Researcher: What is the target, and where does the binder sit on it?

Modeller: It is an AlpA family transcriptional regulator. The site centres on a helical stretch and the loop after it. Structures and outcomes here are all computed, so real binding may differ.

Researcher: The target sequence is: MPNSSQDGDTLINKQTVSFKVGFGKTKLAEMVKNNQFPQPIRFSQNCIRWRLSEVNQWIEEQAATRNIQGGNE

The starting binder, a nanobody numbered sequentially along its chain, is: QVQLQESGGGLVQAGGSLRLSCAASGSTSSIDLMGWYRQAPGKEREFVAAISKSGSPNYADSVKGRFTISRDNAKNTVYLQMNSLKPEDTAVYYCAVDTRSNPENLYWGQGTQVTVSS

This is the structural model for those sequences.
Amino acid sequence: MPNSSQDGDTLINKQTVSFKVGFGKTKLAEMVKNNQFPQPIRFSQNCIRWRLSEVNQWIEEQAATRNIQGGNE
Amino acid sequence: QVQLQESGGGLVQAGGSLRLSCAASGSTSSIDLMGWYRQAPGKEREFVAAISKSGSPNYADSVKGRFTISRDNAKNTVYLQMNSLKPEDTAVYYCAVDTRSNPENLYWGQGTQVTVSS
């Protein structure tokens, strides 16, 4: 199972993703299936990882959506 | 380096309650999220709950309404109040934290056994 980070990005496993976003595995799988979360990189059927940068970007986009304009308008 | 020490596990009858505690020590200033996972025999470790430094909690759907997570930032301690316990809650419960200094990895405690008898 590949386990290395290369070229300025870090791969994180499902447990770490769930912790950062606050979703259990069922919700996380549902959101991936519905294209509501970054797609994982599949190294094998039982070895999937996400790029930390893409997970962080998703979190930032959700925060920005929550606070669109911040009362501008 | 962060070390985590869980306590509060034990044997309880269905419908009962337990409160778990996890104290963090070491390089605690960079701790961000604190939370809990659990693992039943022969199953994958699964997310239970996490709470941010500002106190915003998240829960797995299977425990919403029965479990309450809280933290005391001054003591670097996270708590899990488990009410209305069911036999399917039987597992080893692990404390977990992430840090701003090493955001790609979780730090884990040694686990505490929770057994819910019918």
């Amino acid at each position: 199972m590949p386990n290395s980070s290369q070229d300025g990005d870090t791969l994180i496993n499902k447990q770490t993703v769930s912790f950062k976003v606050g979703f259990g595995k069922t919700k996380l799988a549902e959101m991936v299936k519905n294209n509501q979360f970054p797609q994982p990189i599949r190294f094998s059927q039982n070895c999937i990882r996400w790029r930390l940068s893409e997970v962080n970007q998703w979190i930032e986009e959700q925060a920005a959506t929550r606070n669109i304009q911040g009362g501008n308008e | 380096q962060v070390q985590l020490q869980e306590s509060g596990g034990g044997l309880v009858q269905a419908g009962g309650s337990l409160r778990l505690s996890c104290a963090a020590s070491g390089s605690t200033s960079s701790i961000d999220l604190m939370g809990w996972y659990r693992q039943a025999p022969g199953k994958e470790r699964e997310f239970v709950a996490a709470i941010s430094k500002s106190g915003s909690p998240n829960y797995a759907d299977s425990v919403k309404g029965r479990f309450t997570i809280s933290r005391d930032n001054a003591k670097n301690t996270v708590y899990l109040q488990m009410n209305s316990l069911k036999p399917e809650d039987t597992a080893v419960y692990y404390c977990a934290v992430d840090t701003r200094s090493n955001p790609e990895n979780l730090y884990w405690g040694q686990g505490t056994q929770v057994t819910v008898s019918s």

How do they meet?

Modeller: The binder's L33, Y37, F47, A50, A96, D98 and L106 surround the target's F19. Framework Y37 also hydrogen-bonds to the target backbone at Q15 and F19. In CDR3, D98 forms a salt bridge with the target's K20, and P103 hydrogen-bonds to K20 through its backbone. Each step changes the parent sequence, meaning the best binder so far.

Researcher: Does L33Y+G35S+A50S outperform the parent sequence?

Modeller: No, it is predicted to underperform badly. In the parent, L33 in CDR1 rests against the target's F19 and K20, G35 grazes F19, and A50 in CDR2 contacts it. The variant cannot be placed reliably. All three residues grow and gain a hydroxyl, which may crowd the ring of F19.

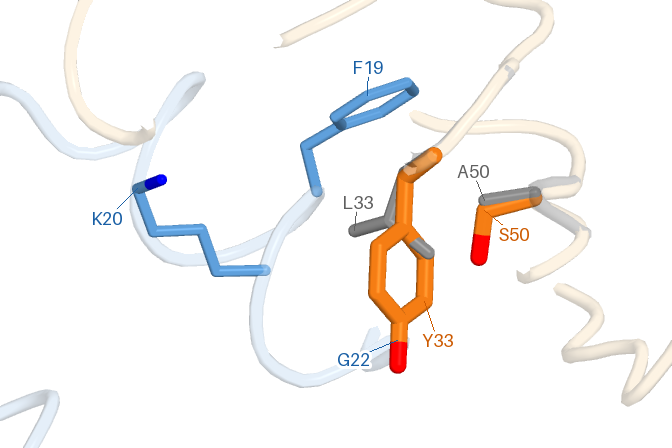
L33Y and A50S overlaid on the parent's pose near target F19, K20 and G22, with old side chains gray, new ones orange and target residues blue. Here and below, any dashes link polar atoms that lie close in one sampled model; the text goes by what most predictions agree on, which may be fewer bonds.

Researcher: Is binding impaired by A96W+V97L+D98H?

Modeller: Yes, severely, in the prediction. These CDR3 positions all border the target's F19, V97 only marginally, and the variant has no dependable pose. Tryptophan may not fit where alanine did, and histidine removes the negative charge paired with K20. Their effects can't be separated.

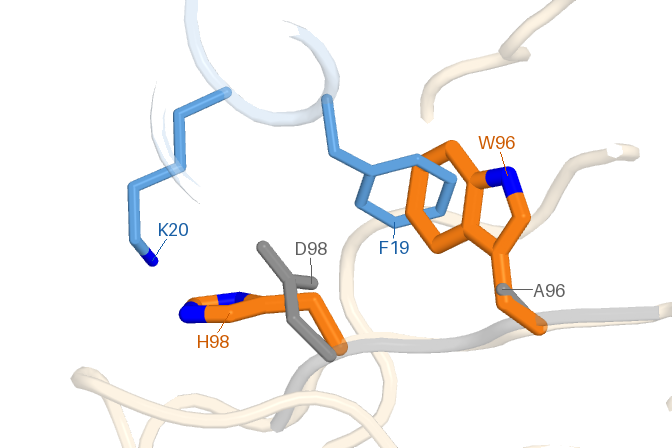
D98H and A96W overlaid on the parent's pose beside target F19 and K20.

Researcher: Is M34E likely to hurt the interaction?

Modeller: Yes, it likely hurts it a great deal. M34 in CDR1 only brushes the target's F19, yet no convincing complex emerges. This position usually points into a nanobody's core, so a buried charge may disturb the loop's support.

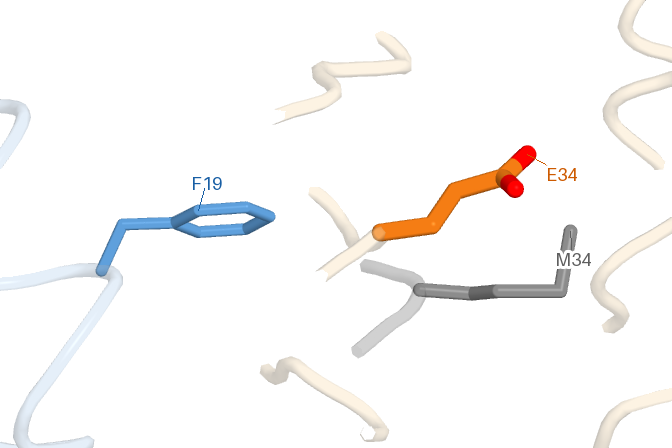
M34E beside target F19.

Researcher: Will the target be bound less tightly after K53R+P57A+N102I?

Modeller: Yes, far less tightly, as modelled, with no settled pose. Neither K53 and P57 in CDR2 nor N102 in CDR3 touches the target consistently, so the contacts don't explain it. Altered loop shapes are one possibility.

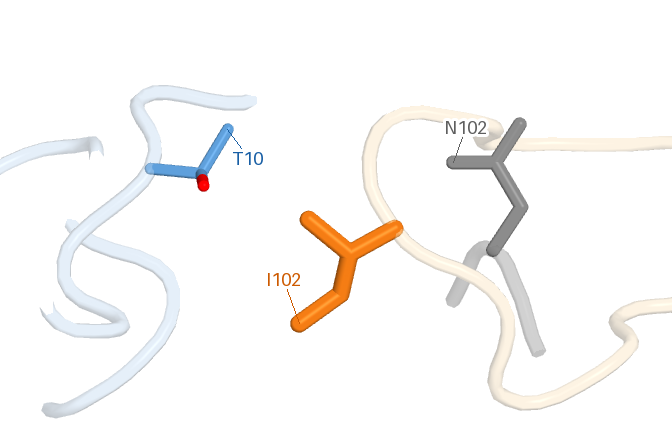
N102I with target T10.

Researcher: Does L33I+G35D+L106I show enhanced affinity over the parent sequence?

Modeller: No, predicted affinity is greatly diminished and the placement is uncertain. L33 lay against the target's F19 and K20, and L106 in CDR3 against T16 and F19. Isoleucine branches closer to the backbone and may fit differently, while G35D puts a charge beside the nonpolar ring. Any of them could be responsible.

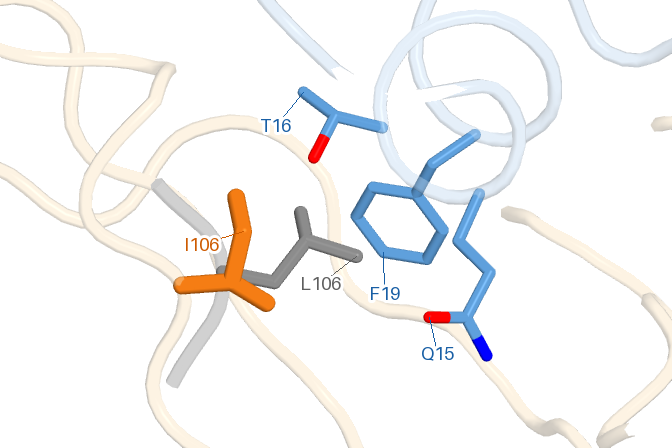
L106I overlaid on the parent's pose near target Q15, T16 and F19.

Researcher: Following A50T, how does the binder compare with the parent sequence?

Modeller: It is predicted to bind better. Threonine touches the target's F19 just as alanine did, and its somewhat larger side chain plausibly fills spare room there. A50T joins the parent sequence.

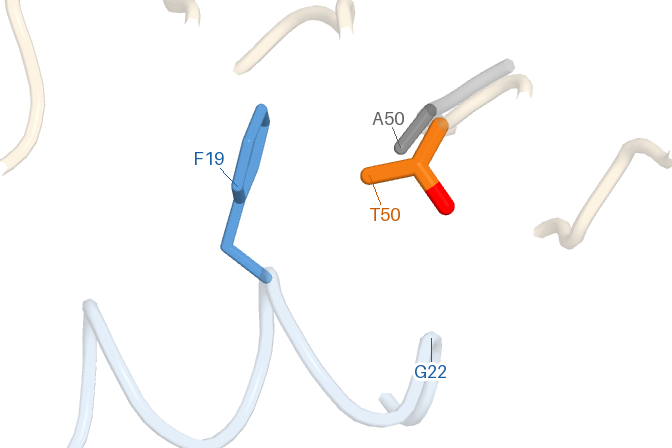
A50T near target F19 and G22.

Researcher: Is it correct that L33F+N58Q+A96Y outperforms this parent?

Modeller: No, it is expected to underperform by a wide margin, and its position on the target is unresolved. L33 and A96 both contacted the target's F19, and N58 in CDR2 met G22 in the loop. Two added aromatic rings may overfill the space around F19, though the longer glutamine could also contribute.

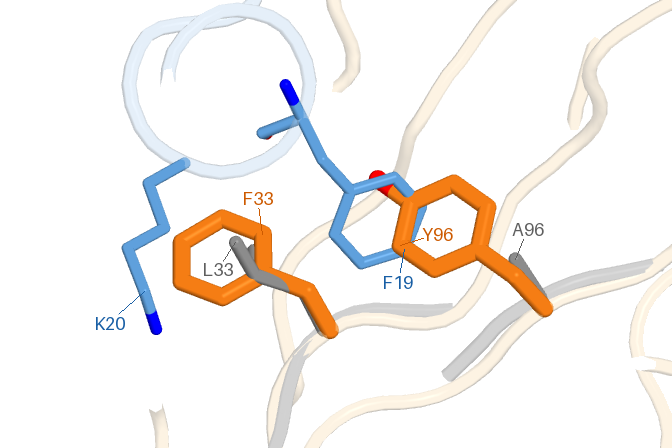
L33F and A96Y overlaid on the parent's pose beside target F19 and K20.

Researcher: Does L33R+E104A impair binding?

Modeller: Not at all; predicted binding is enhanced. R33 keeps leucine's contacts with the target's F19 and K20 and adds a hydrogen bond to the K20 backbone. Its flexible stem seems to preserve the packing while its tip reaches a polar partner, despite the nearby positive charge of K20. In CDR3, A104 touches the target's T10 as glutamate did, and the binder's T50 gains a hydrogen bond to the F19 backbone. Neither substitution can be credited alone, and both carry forward.

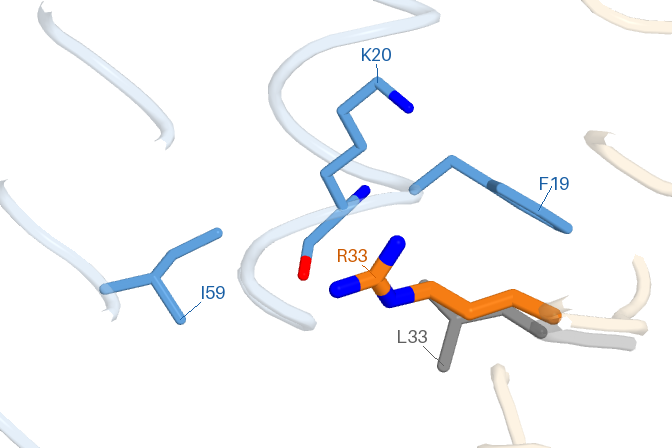
L33R near target F19, K20 and I59.

Researcher: Is R33D+N58Y likely to hurt the interaction?

Modeller: Yes, it likely hurts it badly, leaving no trustworthy pose. Aspartate might seem a natural partner for the target's K20, but it lacks arginine's reach and cannot donate the hydrogen bond to that backbone. Tyrosine at 58 also adds bulk against the target's G22, so the cause remains open.

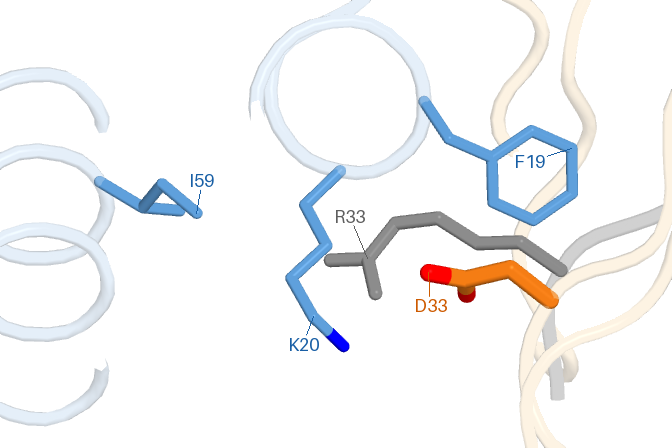
R33D near target F19, K20 and I59.

Researcher: Will the target be held less tightly after R33F+D98N+L106F?

Modeller: Yes, much less tightly by prediction, and the complex is poorly defined. The new side chains can supply neither R33's hydrogen bond nor D98's salt bridge, both made to the target's K20. Two phenylalanines may also jostle F19 where arginine and leucine fitted.

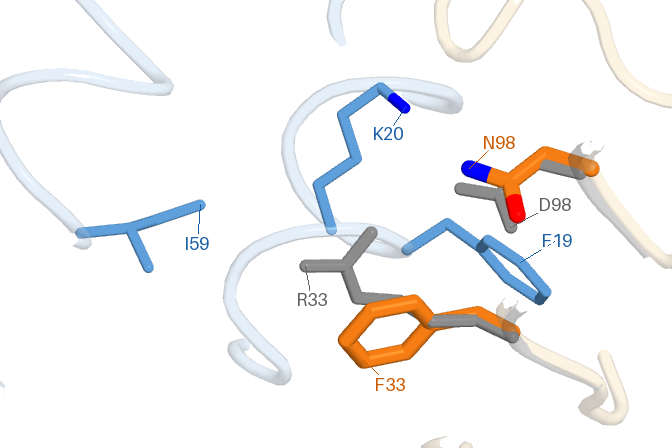
R33F and D98N overlaid on the parent's pose near target F19, K20 and I59.

Researcher: Does T50V+N58S+Y59F improve affinity over the parent sequence?

Modeller: Yes, computed affinity is enhanced. Valine has threonine's shape and stays against the target's F19, although it gives up the hydrogen bond to that backbone. S58 still meets G22, and F59 skims it as tyrosine did. A nonpolar neighbour may suit F19 and a smaller one the loop, but the contacts don't show which of these CDR2 changes matters. All three enter the parent sequence.

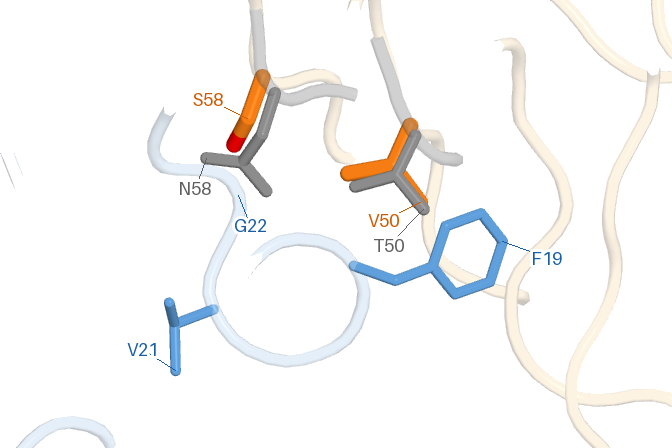
T50V and N58S near target F19, V21 and G22.

Researcher: After V50W, how does the binder compare with that parent?

Modeller: It is predicted to bind far worse, with no reliable placement. Alanine, threonine and valine all fitted against the target's F19, so tryptophan probably exceeds the room available.

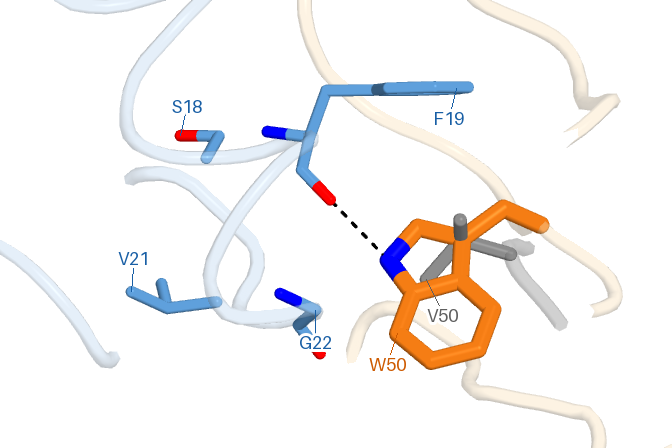
V50W near target S18, F19, V21 and G22.

Researcher: Does R33Y outperform the parent sequence?

Modeller: No, it falls far short in the prediction and finds no clear pose. Leucine and arginine both lay against the target's F19 and K20. A rigid ring may be unable to do so, or to reproduce arginine's hydrogen bond to the K20 backbone. This time the loss belongs to position 33 alone.

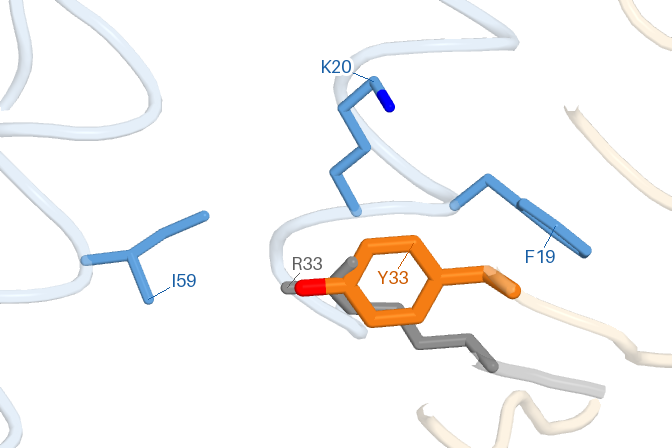
R33Y near target F19, K20 and I59.

Researcher: Is binding impaired by L106P?

Modeller: Yes, modelled binding is strongly impaired. Proline keeps the contact with the target's T16 but no longer reaches F19. The binder's framework shifts its contacts too, with W108 leaving the target's Q15 and R45 meeting it. Proline probably uncovers part of F19 and may reshape the end of CDR3.

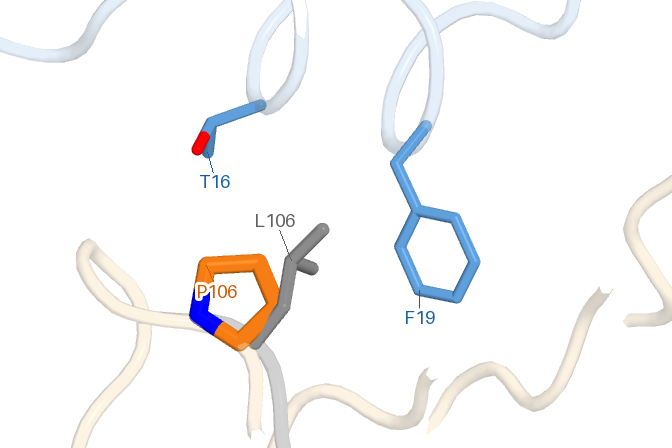
L106P beside target T16 and F19.

Researcher: Is R33D+P103V likely to harm the interaction?

Modeller: Yes, considerable harm is expected, and the pose is uncertain. R33 and the backbone of P103 both hydrogen-bonded to the target's K20, and P103 also touched its L52. Aspartate removes the first bond, and losing proline's rigidity may loosen the second, though neither effect is isolated.

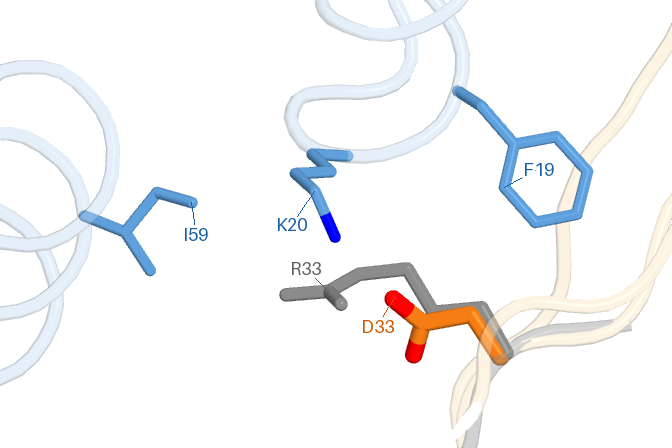
R33D overlaid on the parent's pose near target F19, K20 and I59.

Researcher: Will the target be bound less tightly after D98L+P103L?

Modeller: Yes, far less tightly, according to the prediction. L98 lies against the target's F19 and K20 and L103 against L52, but the salt bridge and backbone hydrogen bond to K20 vanish. The binder's R33 and Y37 also lose their hydrogen bonds to the K20 and F19 backbone, respectively. In return, F47 gains contact with F19 and the backbone of A104 bonds to T16. These gains apparently cannot replace the polar network.

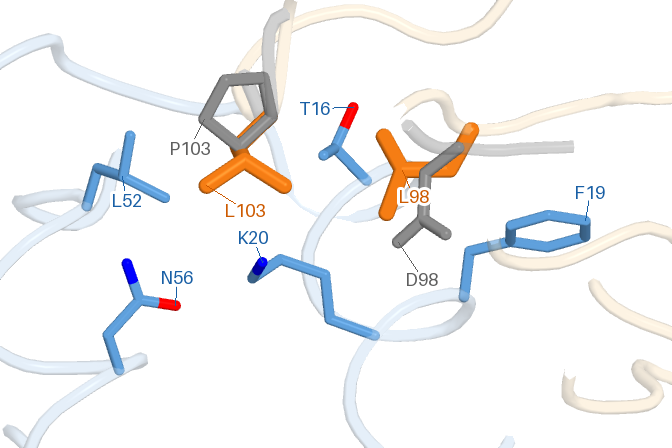
P103L and D98L among target T16, F19, K20, L52 and N56.

Researcher: Does V50P+P103F+L106F show greater affinity than the parent sequence?

Modeller: No, its predicted affinity is much lower, with no credible pose. V50 and L106 flanked the target's F19, while P103 met K20 and L52. Proline at 50 could distort the binder's strand, and the phenylalanines may crowd the interface or bend CDR3 differently. No single cause stands out.

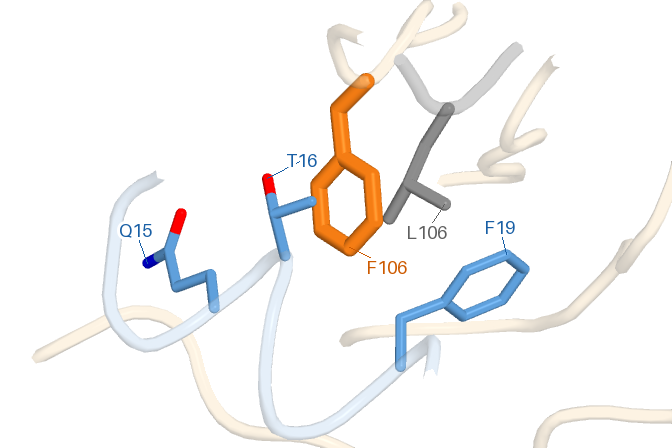
L106F near target Q15, T16 and F19.

Researcher: Which design comes out best overall?

Modeller: The one carrying L33R+A50V+N58S+Y59F+E104A, which is predicted to bind far better than the start and has a confidently modelled interface. Its sequence is: QVQLQESGGGLVQAGGSLRLSCAASGSTSSIDRMGWYRQAPGKEREFVAVISKSGSPSFADSVKGRFTISRDNAKNTVYLQMNSLKPEDTAVYYCAVDTRSNPANLYWGQGTQVTVSS

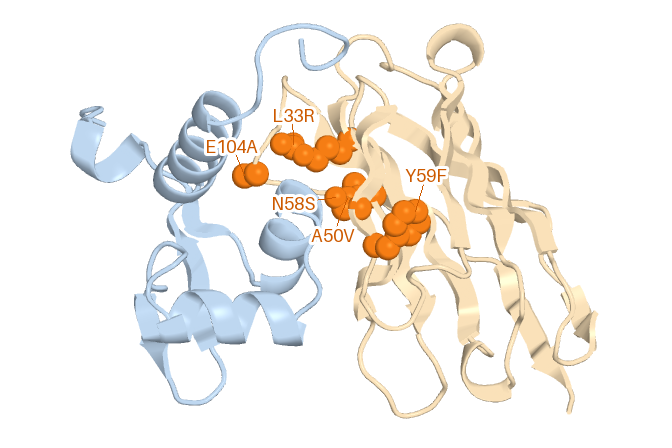
The whole final complex, with the target pale blue, the binder pale orange and side chains that differ from the start as orange spheres.

Researcher: What does this target want from a binder?

Modeller: The predictions favor a snug enclosure for the target's F19: a compact residue such as valine at binder position 50, leucine at 106, and the original Y37 and A96. For the target's K20, they favor polar partners, with aspartate at 98, the backbone of P103, and a long, flexible hydrogen-bond donor such as arginine at 33.

At the edges, small S58 and A104 sit against the target's G22 and T10, though neither was tested alone. The unchanged framework contributes as well: F47 covers the G22 to G24 loop, W108 meets Q15, and E44 forms a salt bridge with K25.

The clearest things to avoid are tyrosine at 33, glutamate at 34, tryptophan at 50 and proline at 106, each strongly unfavorable alone. The combined substitutions also argue, less directly, against adding aromatic bulk around F19 or trading the polar contacts with K20 for hydrophobic ones.